Mutating a minibinder against a Sulfurimonas Hpt domain

The starting design, a 91-residue minibinder, laid its first and third helices against an Hpt domain-containing protein from Sulfurimonas. All structures and outcomes here were computed rather than measured.

Target sequence: MNYLINLKDIADELDFDVEDVEMIMDSFMEESKSNLKQLKIAVESNDIEQITQSSHAIKGSASNILLNDITSAAKEIEDNTREGNSIDYMGKYIKLEKLLQGLIDEE

Starting binder: EEEEEEEEEEKAEELIRLLRRLLRKLRRRIRRRRRSDDADDEENREIIREGKEMQEMIREAIRSRNLAELREIMFEAVGLLRLLRQLERRQ

Co-folded model of the target and the binder:
Amino acid sequence: MNYLINLKDIADELDFDVEDVEMIMDSFMEESKSNLKQLKIAVESNDIEQITQSSHAIKGSASNILLNDITSAAKEIEDNTREGNSIDYMGKYIKLEKLLQGLIDEE
Amino acid sequence: EEEEEEEEEEKAEELIRLLRRLLRKLRRRIRRRRRSDDADDEENREIIREGKEMQEMIREAIRSRNLAELREIMFEAVGLLRLLRQLERRQ
Repeated sequence: MNYLINLKDIADELDFDVEDVEMIMDSFMEESKSNLKQLKIAVESNDIEQITQSSHAIKGSASNILLNDITSAAKEIEDNTREGNSIDYMGKYIKLEKLLQGLIDEE
Repeated sequence: EEEEEEEEEEKAEELIRLLRRLLRKLRRRIRRRRRSDDADDEENREIIREGKEMQEMIREAIRSRNLAELREIMFEAVGLLRLLRQLERRQ
């Protein structure tokens, strides 16, 4: 997988080998695609509990590998559902999806 | 089908190799934590206990060879390793 972000910066911060960070990123992308699918379904059906759960999962894994923009976007969704706020969850989902797609070169 | 099982087994083998490397890092970072000036601190004792529990969970996940369990434990191990790294850099 060709990542558009600097995996070496993540590796240096965690004191990991770059090869290991790449393997972790591959697993994160697979899991996040599944969680994004569940999040979209939950937003379309206004299933607030599932919106919370799906966004929480993305936030947790993204934070562990220092993907700050993705962590913040997922956290915003999760926090708003827990506070009972009515926001544009579909718009927030689209932003989160674009951030995840921006990690990879799809040539 | 057979191709899906072979792909899943190959992914499990890759995660097992990764987890063995993370286990070595975790043992090293926990040993450094035990030598720190804050060794008597209750929070530090709890982090060390969590580190030892994580080591056993990694070994169990490797024995299971279950892809979902290997992924779950991998992310938990990375999270604890990140916390330990952050504590070292602030101290």

The binder's Leu22, Met74, Val78 and Leu81 covered the target's hydrophobic Phe16 and Ile24, while Phe75 reached target Phe28. Around them, binder arginines paired with the target's Glu13, Asp15, Asp20 and Glu30. Below, mutations are always in the binder, and their contact partners are always in the target.

The first step combined Arg33Gln, Met57Ala, Phe75Leu and Arg82His, and predicted binding was stronger than at the start. Leu75 gave up the ring's packing on Ser27, Glu31 and Ser61 but kept Phe28 and a backbone hydrogen bond to Asn64. His82 stayed against Leu14 and Leu66 and added a hydrogen bond to Glu13. Positions 33 and 57 made no steady contact. No mutation could be credited alone, and all four entered the baseline, the best design so far.

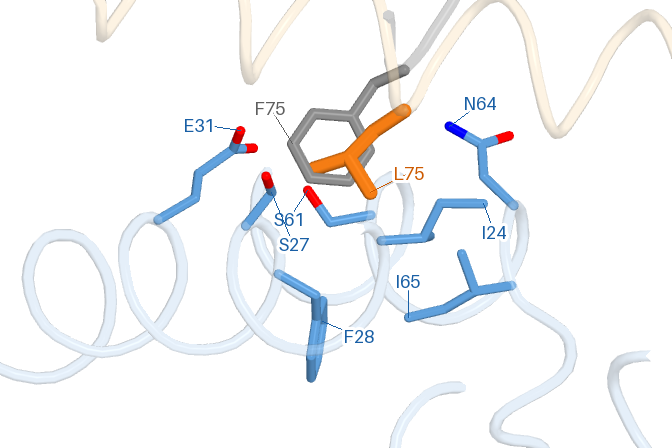
Phe75Leu near target Phe28 and Asn64, with the old side chain gray, the new one orange and target residues blue. In every panel, a dashed line is a polar contact in that particular model; the text counts only contacts that most of the models share.

With Arg29Trp, Leu81Ala and His82Trp, the binder was expected to lose much affinity. Trp82 preserved the histidine's contacts, but Trp29 lost the Asp15 salt bridge and Ala81 no longer reached Phe16. Uncovering that aromatic ring was plausibly costly.

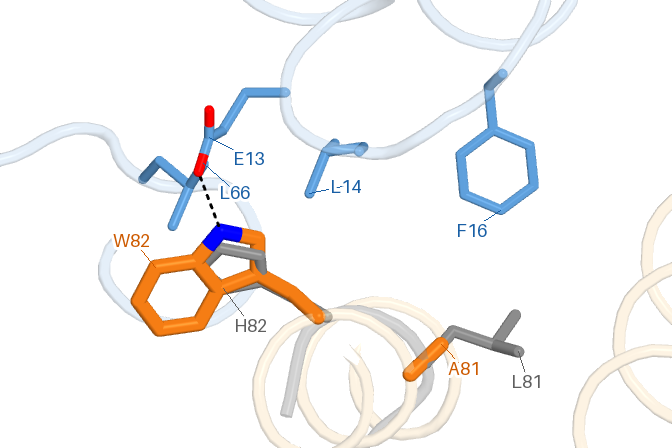
His82Trp and Leu81Ala beside target Glu13, Leu14, Phe16 and Leu66.

Computationally, the variant carrying Arg71Met, Glu72Ser and Gly79Glu bound less well than the baseline. Met71 packed on Ser27 and Glu30 as arginine had, and Ser72 lost only a glancing contact with Glu31. Glu79 pressed on Asn64 while Leu75 lost its Phe28 and Asn64 contacts, suggesting crowding where glycine had left room.

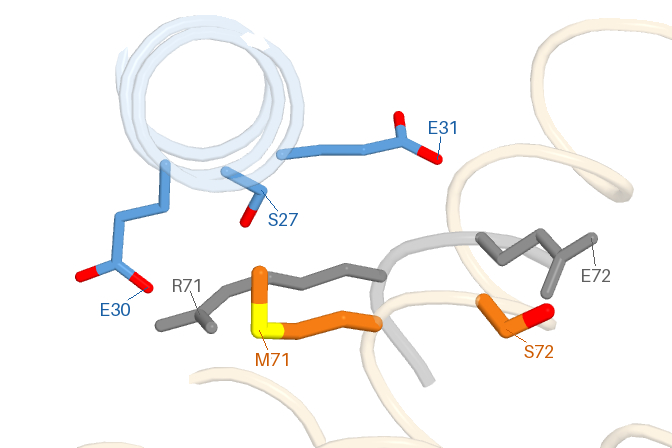
Arg71Met and Glu72Ser with target Ser27, Glu30 and Glu31.

With Leu15Tyr, Arg29Thr and Arg85Met in place, the target was engaged less well in the model. Tyr15 turned marginal contacts into packing on Met23 and a hydrogen bond to Ser27. However, both Asp15 salt bridges went, as did the bonds from position 85 to the Asp12 and Glu13 backbone, leaving Met85 on Leu14 alone.

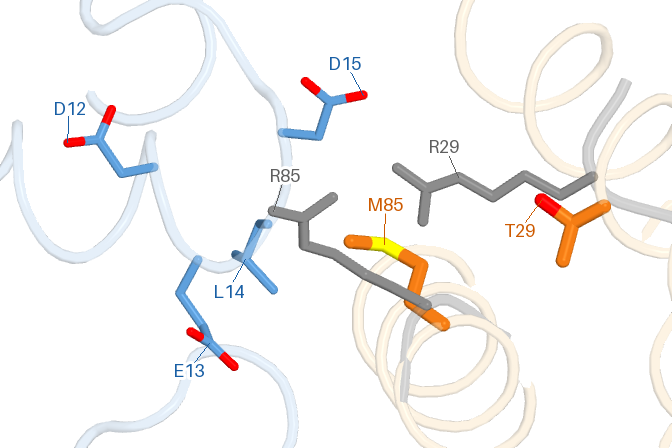
Arg85Met and Arg29Thr along target residues Asp12 to Asp15.

Glu14Ser, Val78Tyr and Leu81Met sharply reduced predicted affinity. Ser14 still grazed Met23, and Met81 still covered Phe16. Tyr78 extended the valine's contacts to Ile10 and Ile65, but the hydrogen bonds from Leu75 and His82 disappeared, as though the larger ring had displaced its helix.

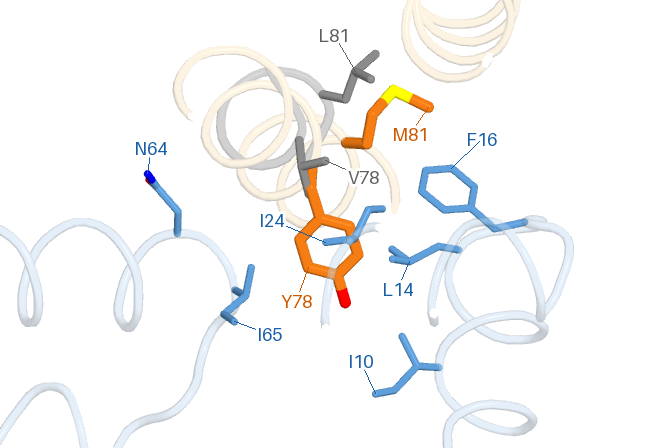
Val78Tyr and Leu81Met among target Ile10, Leu14, Phe16, Ile24 and Ile65.

In the Arg21Trp, Leu75Glu and Glu76His variant, modelled binding was far weaker. No reliable pose emerged, so the new contacts were unknown. Position 76 had only brushed Asn64; likelier culprits were removing the arginine paired with Asp20 and putting a carboxylate where leucine had met Phe28.

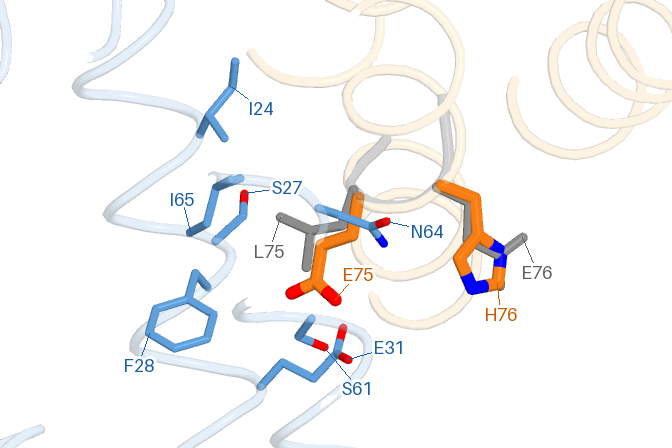
Leu75Glu and Glu76His laid onto the earlier design's pose, near target Phe28, Glu31 and Asn64.

The Leu15Gln, Leu18Arg and Arg85Tyr variant was predicted to lose considerable affinity. Gln15 hydrogen-bonded to Ser27, and Arg18 kept Met23 while trading Asp20 packing for a Glu30 salt bridge. Tyr85 lay along Glu13, Leu14 and Asp15 without the arginine's polar bonds. The new polar contacts apparently did not compensate.

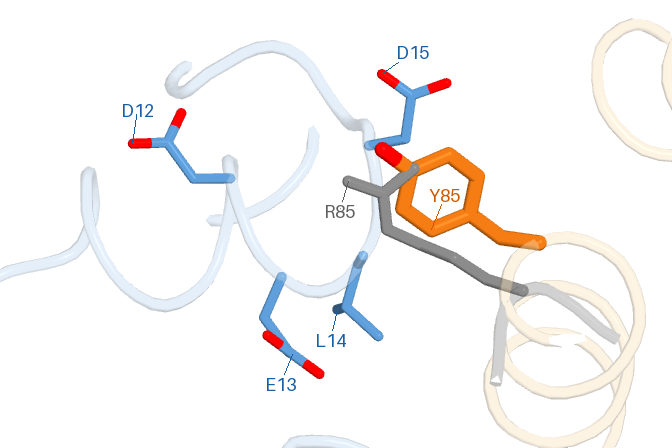
Arg85Tyr beside target Asp12, Glu13, Leu14 and Asp15.

The binder carrying Leu15Ile, Arg21Ala and Arg89Ile compared unfavorably with the baseline in the calculation. Ile15 skimmed Met23 and Ser27 as leucine had. The other mutations removed salt bridges to Asp20 and Glu13, which probably mattered on so acidic a surface.

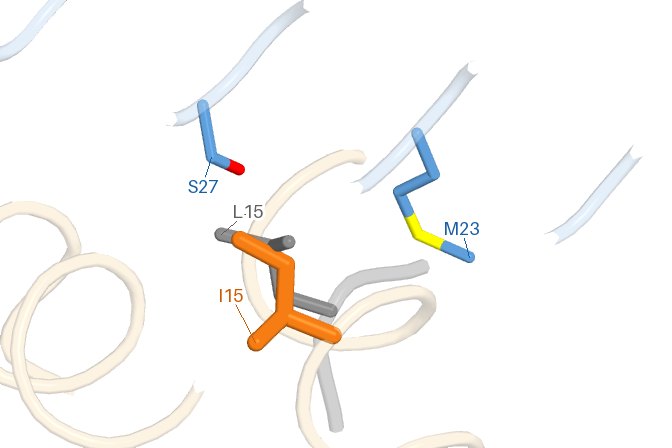
Leu15Ile next to target Met23 and Ser27.

With Glu14Phe, Arg21Lys, Gly79Ser and His82Val, predicted engagement was much worse. Phe14 gained packing on Glu19 and Met23, Lys21 paired with Asp17 as well as Asp20, and Ser79 hydrogen-bonded to Asn64. But Val82 lost Glu13 and Leu66, and Leu75 again left Phe28, so gains at the rim seemed to come at the center's expense.

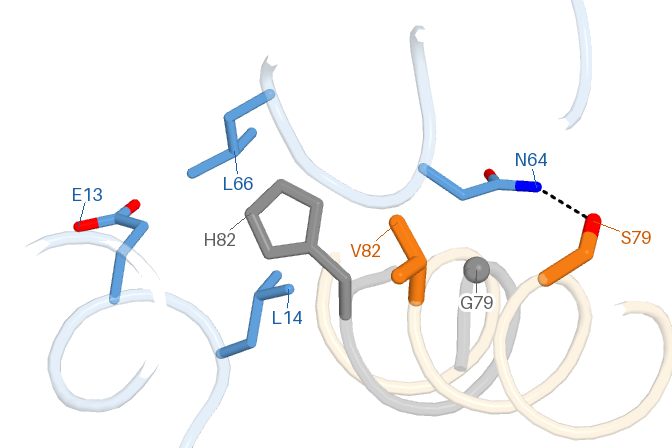
His82Val and Gly79Ser with target Glu13, Leu14, Asn64 and Leu66.

Leu15Met, Leu22Ile, Glu76Leu and His82Asn lowered the computed affinity. Met15 and Ile22 behaved like the leucines they replaced, and Leu76 drifted clear of Asn64. Asn82 retained Leu14 but lost Glu13 and Leu66, perhaps because a small amide could not span the site as the ring had.

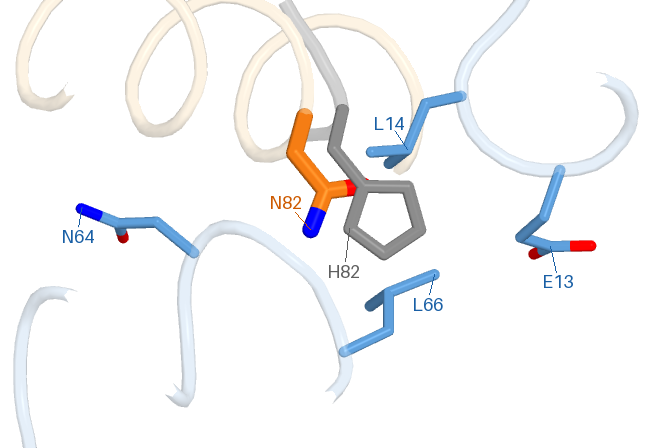
His82Asn near target Glu13, Leu14 and Leu66.

For Leu22Glu, Glu72Lys, Gly79Arg and Arg89His, the predicted interaction was far weaker. Glu22 still touched Phe16 but brought negative charge near Asp20, a likely repulsion, and both Lys25 and Leu81 came off Phe16. His89 lost the Glu13 salt bridge, Arg79 leaned on Asn64, and Lys72 found no steady partner.

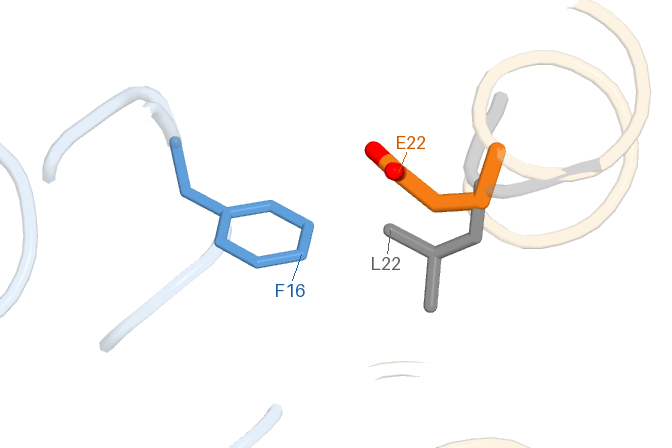
Leu22Glu against target Phe16.

The Asn44Thr, Arg71Ile and Arg85Leu variant was expected to gain affinity. Position 44 stayed off the interface, and Ile71 packed on Ser27 and Glu31 rather than Ser27 and Glu30. Leu85 kept only Leu14, and the Asp15 salt bridges vanished, though Arg29 and Arg89 gained hydrogen bonds to the Leu14 and Glu13 backbone. Compact, branched side chains may have seated better, but methionine had made similar contacts at both positions in poorer variants, so the contacts did not fully explain the gain. These mutations joined the baseline.

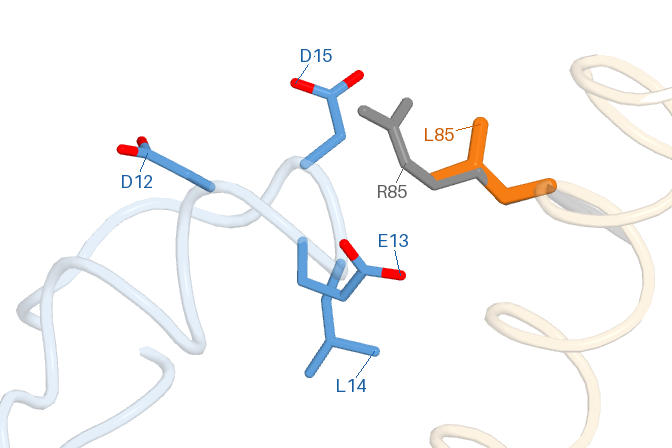
Arg85Leu beside target Asp12, Glu13, Leu14 and Asp15.

Computationally, the binder with Leu18Tyr, Ile71Pro, Glu72Val and Gly79Leu bound far less well than this baseline. It had no trustworthy pose. Proline may have distorted the third helix where isoleucine had met Ser27 and Glu31, and tyrosine may have overfilled the space by Asp20 and Met23.

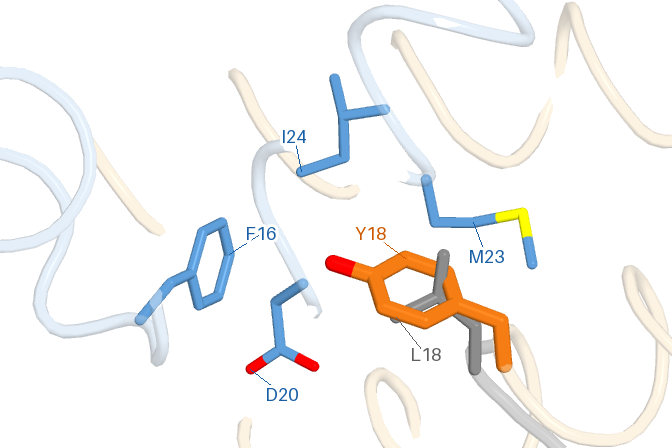
Leu18Tyr near target Phe16, Asp20, Met23 and Ile24.

With Lys11Leu, Leu18Met, Val78Leu and Leu81Gly, the modelled engagement was far poorer. Again the pose was too uncertain to read. Lys11 had only grazed Glu30, but glycine removed a side chain that had covered Phe16, and leucine may have fitted badly in the valine's place among Leu14, Phe16 and Ile24.

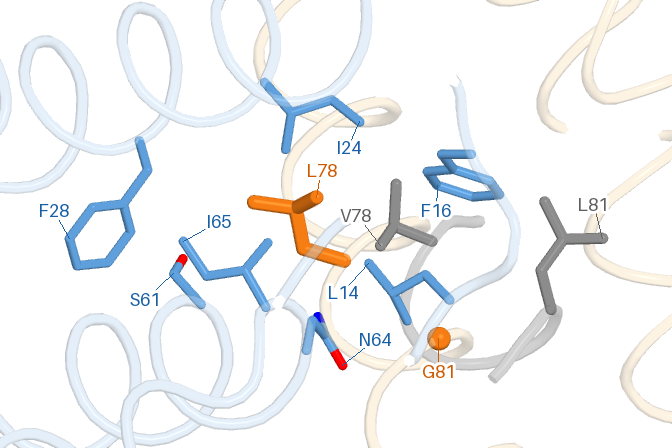
Val78Leu and Leu81Gly laid onto the earlier design's pose, near target Leu14, Phe16 and Ile24.

Leu15Gln, Ile71Leu, Leu75Ala and Gly79Glu greatly reduced predicted affinity. Gln15 again bonded to Ser27, Leu71 shifted from Glu31 to Glu30, and Glu79 packed on Asn64. Ala75 lost both Phe28 and the Asn64 hydrogen bond, and was probably too short to anchor this site.

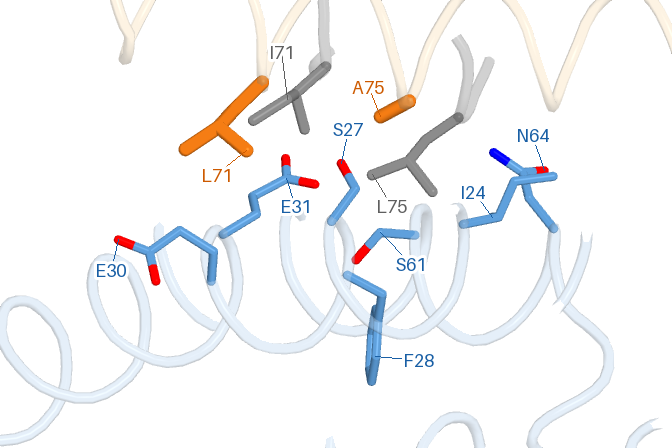
Leu75Ala and Ile71Leu with target Ser27, Phe28, Glu30, Glu31 and Asn64.

In the Arg21Lys, Gly79Leu and Leu81Ala variant, computed binding was much weaker. Lys21 added Asp17 to its Asp20 pairing and Leu79 packed on Asn64, but Ala81 lost Phe16. Extra salt bridging apparently could not offset less cover on that ring and more bulk at position 79.

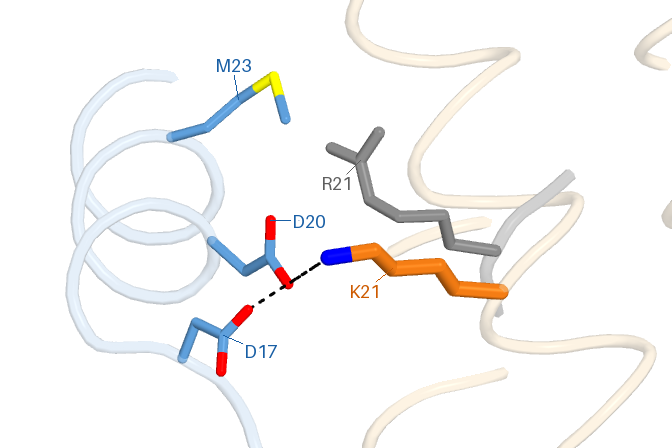
Arg21Lys with target Asp17, Asp20 and Met23.

The Asp41Lys, Ile73Val and Met74Leu variant was predicted to keep about the baseline's affinity. Positions 41 and 73 had no steady partners before or after, and Leu74 packed on Ile24 as methionine had, suggesting that either served. The baseline stayed unchanged.

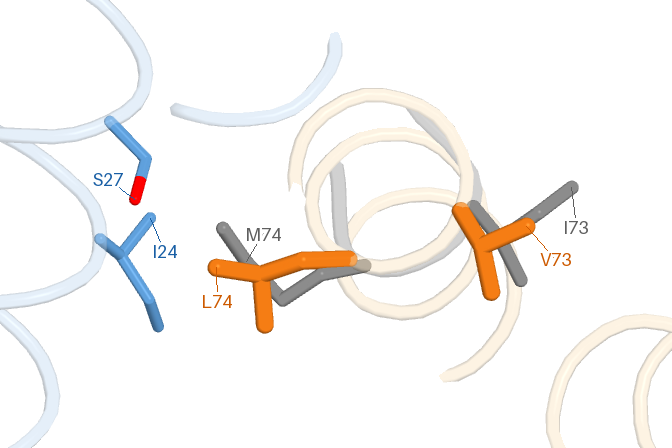
Met74Leu and Ile73Val near target Ile24 and Ser27.

The best design, confidently modelled and predicted to bind better than the start, carried Arg33Gln, Asn44Thr, Met57Ala, Arg71Ile, Phe75Leu, Arg82His and Arg85Leu.

Final binder: EEEEEEEEEEKAEELIRLLRRLLRKLRRRIRRQRRSDDADDEETREIIREGKEMQEAIREAIRSRNLAELIEIMLEAVGLLHLLLQLERRQ

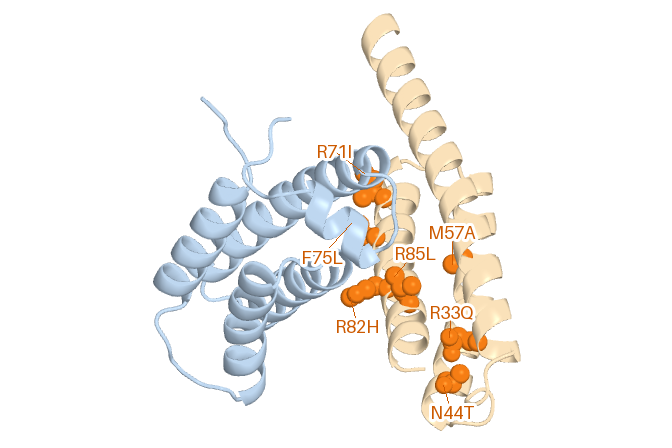
The final complex, with the target pale blue, the binder pale orange and side chains that differ from the start as orange spheres.

Since mutations always came in groups, preferences at single positions remained inferences. The predictions favored moderately sized aliphatic side chains over the target's hydrophobic patch: binder Leu22 and Leu81 on Phe16, Val78 among Leu14, Phe16 and Ile24, methionine or leucine at 74 on Ile24, and Leu75 on Phe28. Flanking these, they favored Leu18 on Met23, Ile71 on Ser27, Leu85 on Leu14, and His82 spanning Glu13, Leu14 and Leu66. At the acidic rim, they favored keeping binder Arg21 on Asp20, Arg89 on Glu13, and Lys25 and Arg29 along the target backbone. They disfavored enlarging binder Gly79 or Val78, shrinking Leu75 or Leu81, acids at 22 or 75, and proline at 71. Added contacts at the edge were seldom predicted to pay when the central packing suffered.